Biochemist: How can a small protein grip a site made mostly of loops, where exposed hydrophobic side chains sit among charges and backbone groups that need polar partners? The target is a thioredoxin-dependent peroxiredoxin from a Gemmatimonadota bacterium.

Target sequence: MTKLVVGSEAPDFQTFSHEGRELNLAELRINGPVVLFFYPRDFTSGCTAQACSFRDNHDDFSGLGATIIGVSADSIESHKKFASKYNLPFHLVSDRKRLLHEKYQVGKTWGILPERITFIIDRDGTIKNIFDSAVYVNKHSANALEKIHQLTPDAY

Starting minibinder: RSIFQDVMEKEIRKHFPNNPELKKFFLREMEKHADKANELYQKAVKDPDNSDYIEEFYKYVKDIMLTEGEKEGVEDVEEFIDIMEFQLLNV

Structural biologist: The structures and outcomes are all predictions, with no measured affinities behind them. Initially, the binder's helices surround the target's Trp110 and Ile112, while its C-terminus lies against target Pro40, Thr44 and Gly46. Each variant is built on, and compared with, the best so far, our working design.

Biochemist: What does V91P do at the binder's C-terminus?

Structural biologist: The modelled interface improves, so we keep it. Like valine, proline rests on target Pro40 and Thr44 and makes backbone hydrogen bonds with Thr44 and Gly46, but it adds one with Cys47. Its ring may hold the terminus in a suitable shape, outweighing a lost salt bridge from binder Asp49 to target Arg41.

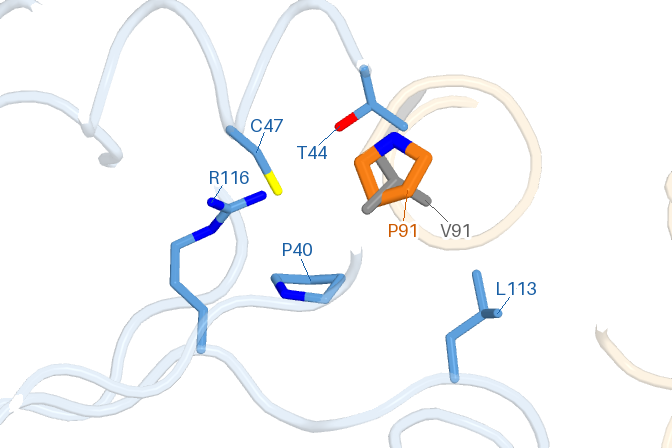
V91P beside target Pro40, Thr44 and Cys47, with the old side chain gray, the new one orange and target residues blue. These views use one predicted model apiece and draw its polar contacts as dashes; the discussion ignores those that don't recur across predictions.

Biochemist: And E11D, in the first helix?

Structural biologist: It ranks about the same and is set aside. The shorter acid still lies against target Trp110 and hydrogen-bonds to its backbone, so either length seems to serve.

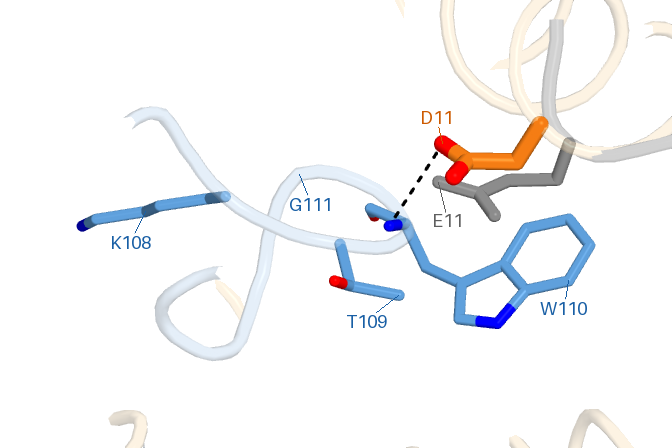
E11D with target Lys108, Thr109, Trp110 and Gly111.

Biochemist: What about F4Y, earlier in that helix?

Structural biologist: Predicted binding is essentially unchanged, and Phe4 stays. It only grazes target Trp110, and tyrosine finds no lasting contact, so the added hydroxyl has little to offer.

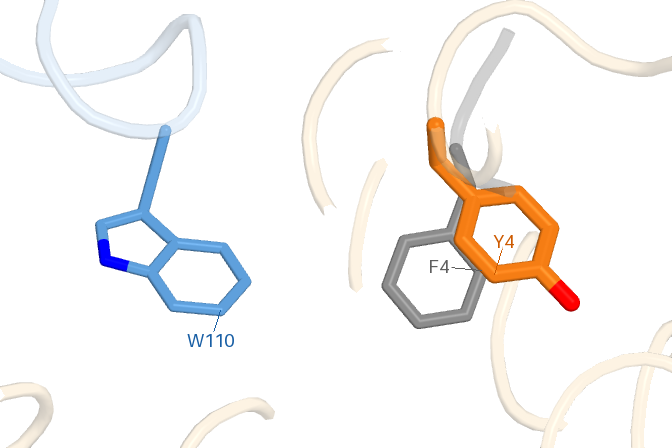
F4Y with target Trp110.

Biochemist: How does L88W fare in the fourth helix?

Structural biologist: It ranks worse, so leucine remains. Both side chains touch target Trp110, but with tryptophan, binder Pro48 and Phe57 lose target Ile112, and Phe57 also loses Trp110. The bulky ring may disturb the packing around it.

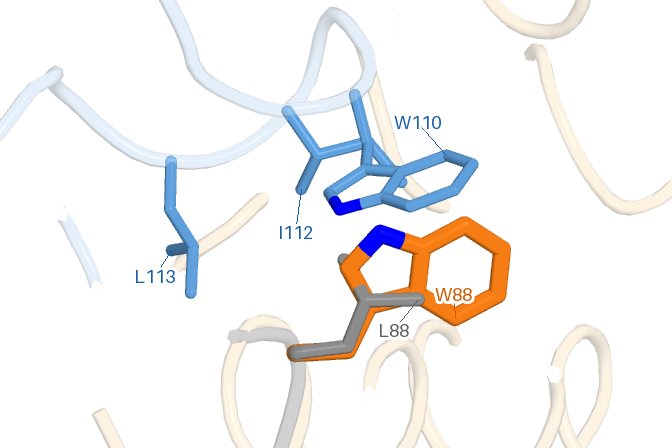
L88W with target Trp110, Ile112 and Leu113.

Biochemist: What happens with P48L, in the loop after the second helix?

Structural biologist: There is no appreciable change in rank, and we retain proline. Pro48 touches target Ile112 and hydrogen-bonds through its backbone to target Arg41. Leucine instead meets target Ala73 and Pro114, apparently an even trade.

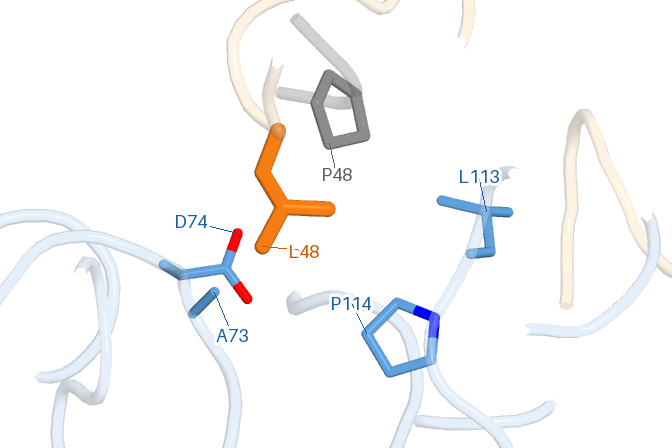
P48L with target Ala73, Asp74, Leu113 and Pro114, the old binder laid onto the new pose.

Biochemist: And N90D, beside the terminal proline?

Structural biologist: Predicted binding is stronger, and Asp90 joins the working design. Asparagine hardly reaches target Ser45 and Gly46, whereas aspartate settles against Ser45 and hydrogen-bonds to its side chain and backbone. Ser45 lies at the start of a helix, where exposed backbone NH groups often welcome a carboxylate, which may explain the gain.

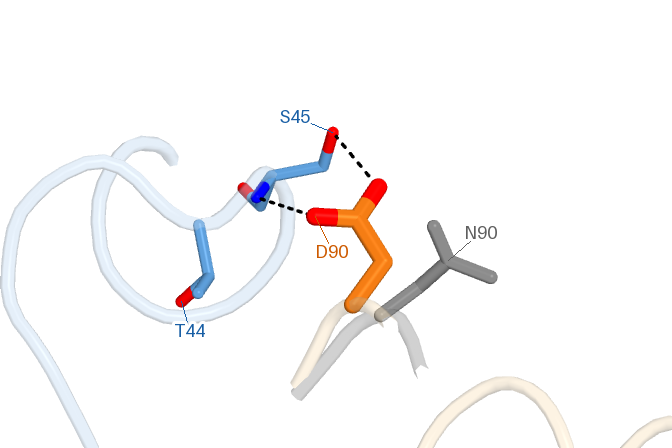
N90D with target Thr44 and Ser45.

Biochemist: What comes of F86W, in the fourth helix?

Structural biologist: The ranking holds level, so Phe86 stays. Phenylalanine covers target Gly46, Val135 and Val137, while tryptophan covers Ala134 and Val135. The larger ring seems to shift the nonpolar contact without improving it.

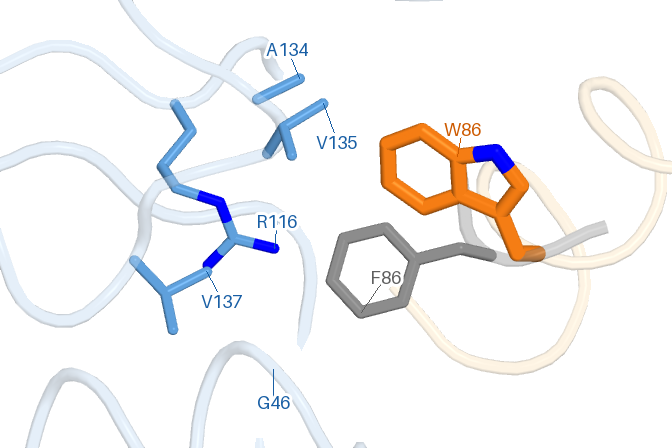
F86W with target Gly46, Arg116, Ala134, Val135 and Val137.

Biochemist: And L88K?

Structural biologist: The modelled interface deteriorates sharply, and the change is dropped. Leu88 sits against target Trp110 and Ile112, but with lysine no reliable binding arrangement emerges. Burying a charge between those hydrophobic groups would probably be costly.

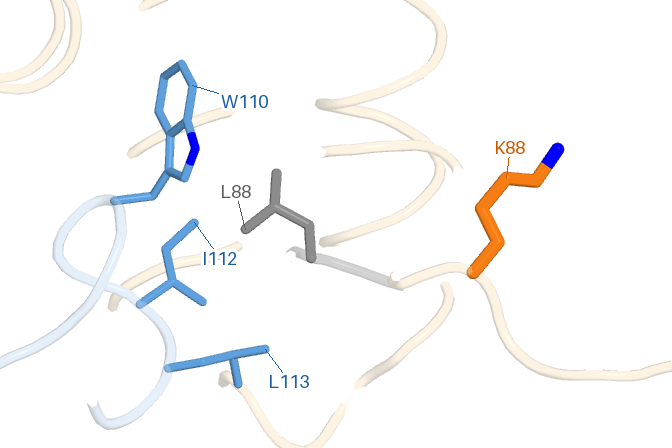
L88K with target Trp110, Ile112 and Leu113, the variant laid onto the earlier design's pose.

Biochemist: What about R1S, at the N-terminus, together with E11D?

Structural biologist: The pair is expected to enhance affinity, and both go forward. Neither arginine nor serine at position 1 has a persistent target contact. Asp11 preserves the interactions with target Trp110 and also touches Thr109. Elsewhere, binder Phe26 reaches Trp110 and binder Asp49 pairs with target Arg96, though Pro48 loses Ile112 and Phe57 loses Trp110. E11D alone was neutral in an earlier design and R1S is untested alone, so neither can take the credit.

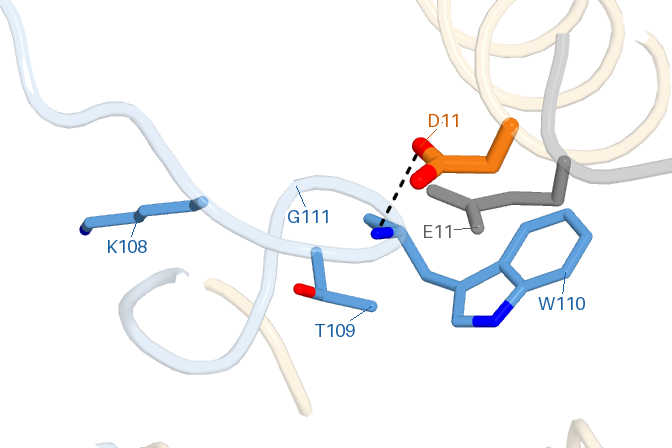
E11D, from the paired variant, with target Lys108, Thr109, Trp110 and Gly111.

Biochemist: How about Y41W, in the binder's second helix?

Structural biologist: It is expected to help, and we adopt it. Like tyrosine, tryptophan leans on target Ile112 and hydrogen-bonds to the backbone of target Trp110, while binder Ile12 now also meets Trp110. The broader ring may fit more snugly while still offering a donor, though its own contacts reveal no difference.

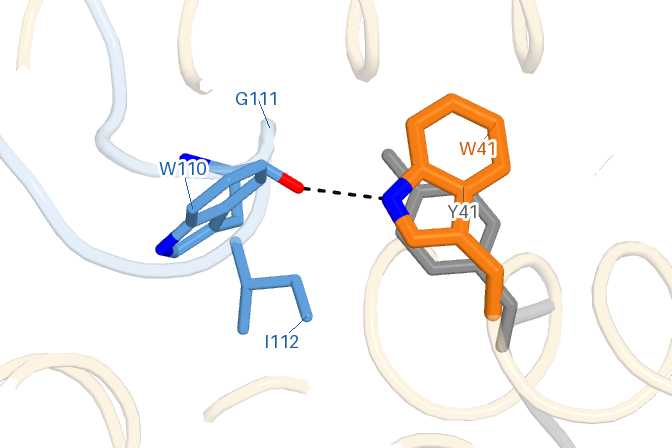
Y41W with target Trp110, Gly111 and Ile112.

Biochemist: What if M8K, in the first helix, is combined with P91L?

Structural biologist: Predicted binding is much weaker, so neither is kept. Met8 lines the pocket for target Trp110, and Pro91 nestles against target Pro40, Thr44 and Leu113, but the variant cannot be placed on the target with confidence. A charge near the indole, a larger terminal residue, or both could be responsible.

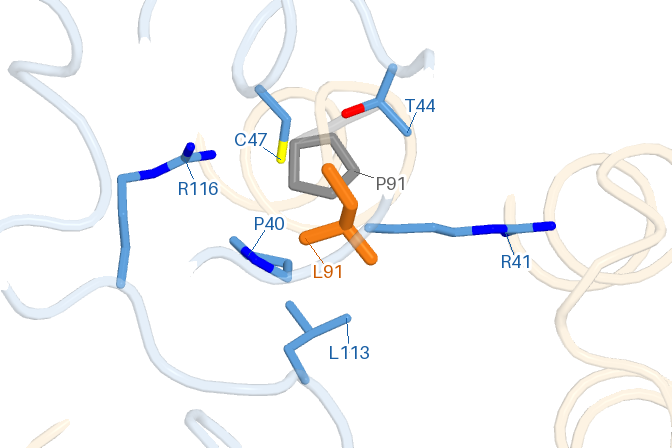
P91L, from the paired variant, with target Pro40, Arg41, Thr44, Cys47, Leu113 and Arg116.

Biochemist: And V45A, in the second helix?

Structural biologist: It ranks much as before, leaving valine in place. Val45 only brushes target Gly111 and Ile112, and alanine is similarly marginal there and near Lys108. Trimming it evidently sacrifices little.

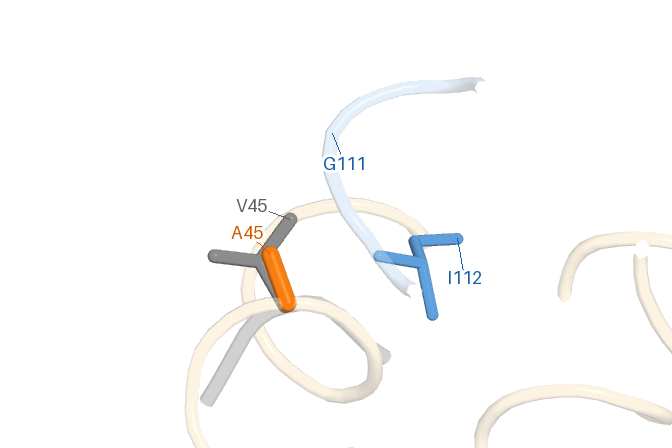
V45A with target Gly111 and Ile112.

Biochemist: What does Q87E, in the fourth helix, do alongside P91V?

Structural biologist: Together they rank far worse and are discarded. Glutamate retains glutamine's contacts with target Thr109 and Ala134 and its hydrogen bond to Trp110. Valine keeps the terminal backbone bonds and adds one to target Arg116, but loses Leu113. Binder Ile12 also leaves Trp110, and the bonding of Asp90 to target Ser45 rearranges. Valine ranked below proline earlier, and a partly buried glutamate could add a penalty, but this variant cannot separate them.

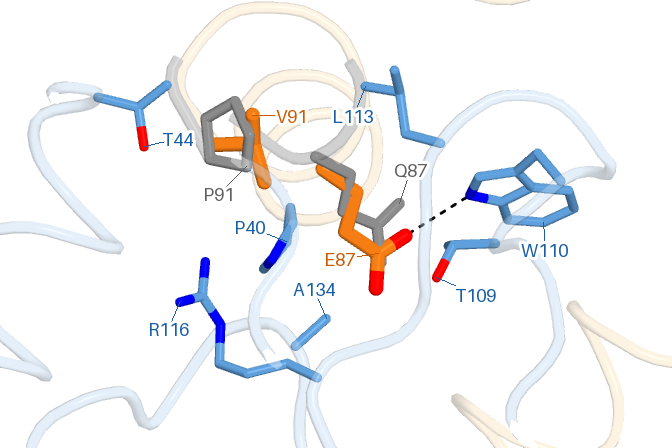
P91V and Q87E with target Pro40, Thr44, Thr109, Trp110, Leu113, Arg116 and Ala134.

Biochemist: And K10P, in the first helix?

Structural biologist: This is expected to reduce affinity greatly, so lysine stays. Its salt bridge to target Glu115 disappears, and proline makes no stable contact. Binder Lys14 also loses Glu115, Asp11 loses its hydrogen bond to target Trp110, and Ile12 loses touch with that residue. Proline lacks the backbone NH a helix needs, so local distortion may compound the missing charge.

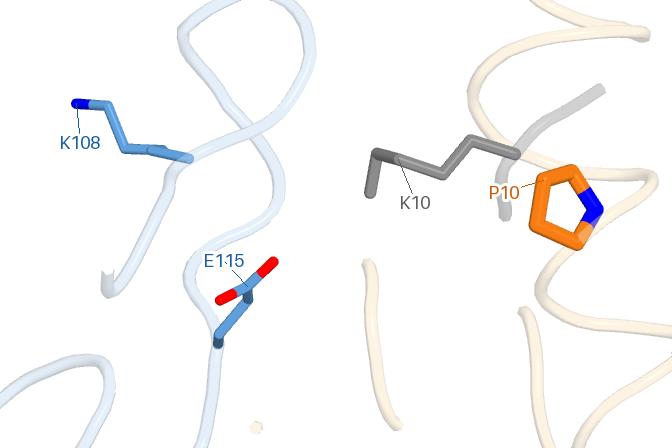
K10P with target Lys108 and Glu115.

Biochemist: How does L88W behave in the current working design?

Structural biologist: Again it is expected to hurt, and it is not kept. Tryptophan holds on to target Trp110 but exchanges Ile112 for Leu113. Binder His15 gains contacts with Thr109 and Trp110, yet binder Phe80 loses Trp110 and Gln87 loses Thr109. Crowding is once more a plausible reading.

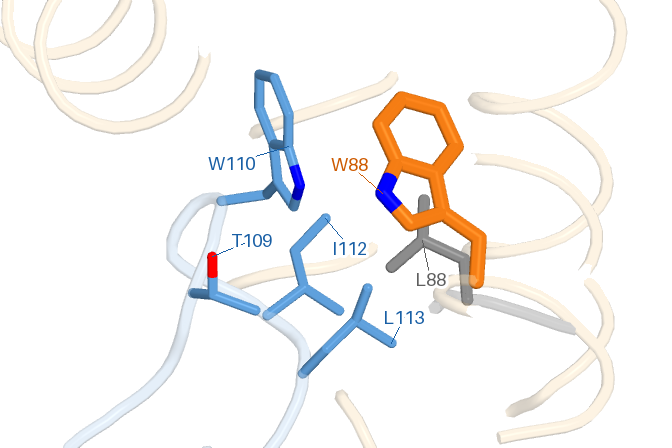
L88W with target Thr109, Trp110, Ile112 and Leu113.

Biochemist: What about I54L, in the third helix?

Structural biologist: The modelled interface is neither better nor worse, and Ile54 remains. Both isomers lie against target Ile112 and Leu113, suggesting that this patch accepts either branching pattern.

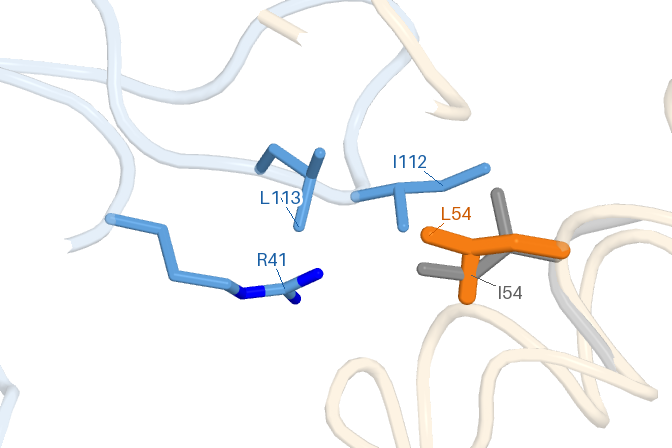
I54L with target Arg41, Ile112 and Leu113.

Biochemist: And I83M, in the fourth helix?

Structural biologist: Predicted binding stays about level, so we retain isoleucine. Methionine makes real contact with target Val135, which isoleucine only skims. Meanwhile binder Asp11 comes close to the like-charged target Glu115, perhaps offsetting any gain.

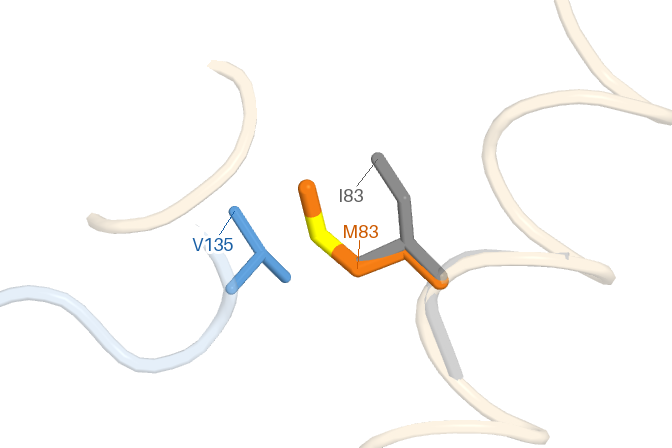
I83M with target Val135.

Biochemist: Which design comes out best overall?

Structural biologist: The one carrying R1S, E11D, Y41W, N90D and V91P. It ranks far better than the start, and its interface is predicted with confidence.

Final sequence: SSIFQDVMEKDIRKHFPNNPELKKFFLREMEKHADKANELWQKAVKDPDNSDYIEEFYKYVKDIMLTEGEKEGVEDVEEFIDIMEFQLLDP

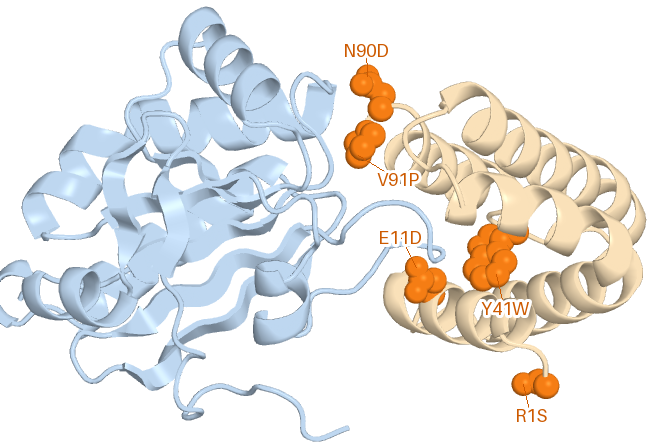
The whole final complex, with the target pale blue, the binder pale orange and side chains that differ from the start as orange spheres.

Biochemist: So what does this target want from a binder?

Structural biologist: The predictions favor a hydrophobic pocket for target Trp110, lined by binder Val7, Met8, Ile12, Phe26, Phe80, Met84 and Leu88, with Asp11, Trp41 and Gln87 supplying hydrogen bonds. Binder Trp41, Ala44, Pro48, Ile54, Phe57 and Leu88 cover target Ile112, and the aromatic Phe86 covers Val135 and Val137. Several of these positions were never varied, so their roles rest on the modelled structure.

Of the residues compared, the predictions prefer tryptophan at binder position 41, a moderately sized hydrophobe such as leucine at 88, aspartate at 90 for target Ser45, and proline at 91 against target Pro40 and Thr44. Binder Lys10 and Lys14 complement target Glu115, with Lys14 also reaching Asp132. Positions 4, 45, 48, 54, 83 and 86 tolerate the substitutions tried, without benefit.

They disfavor lysine or tryptophan at 88 and proline at 10. Lysine at 8 and glutamate at 87 also call for caution, though each appears only alongside the loss of Pro91.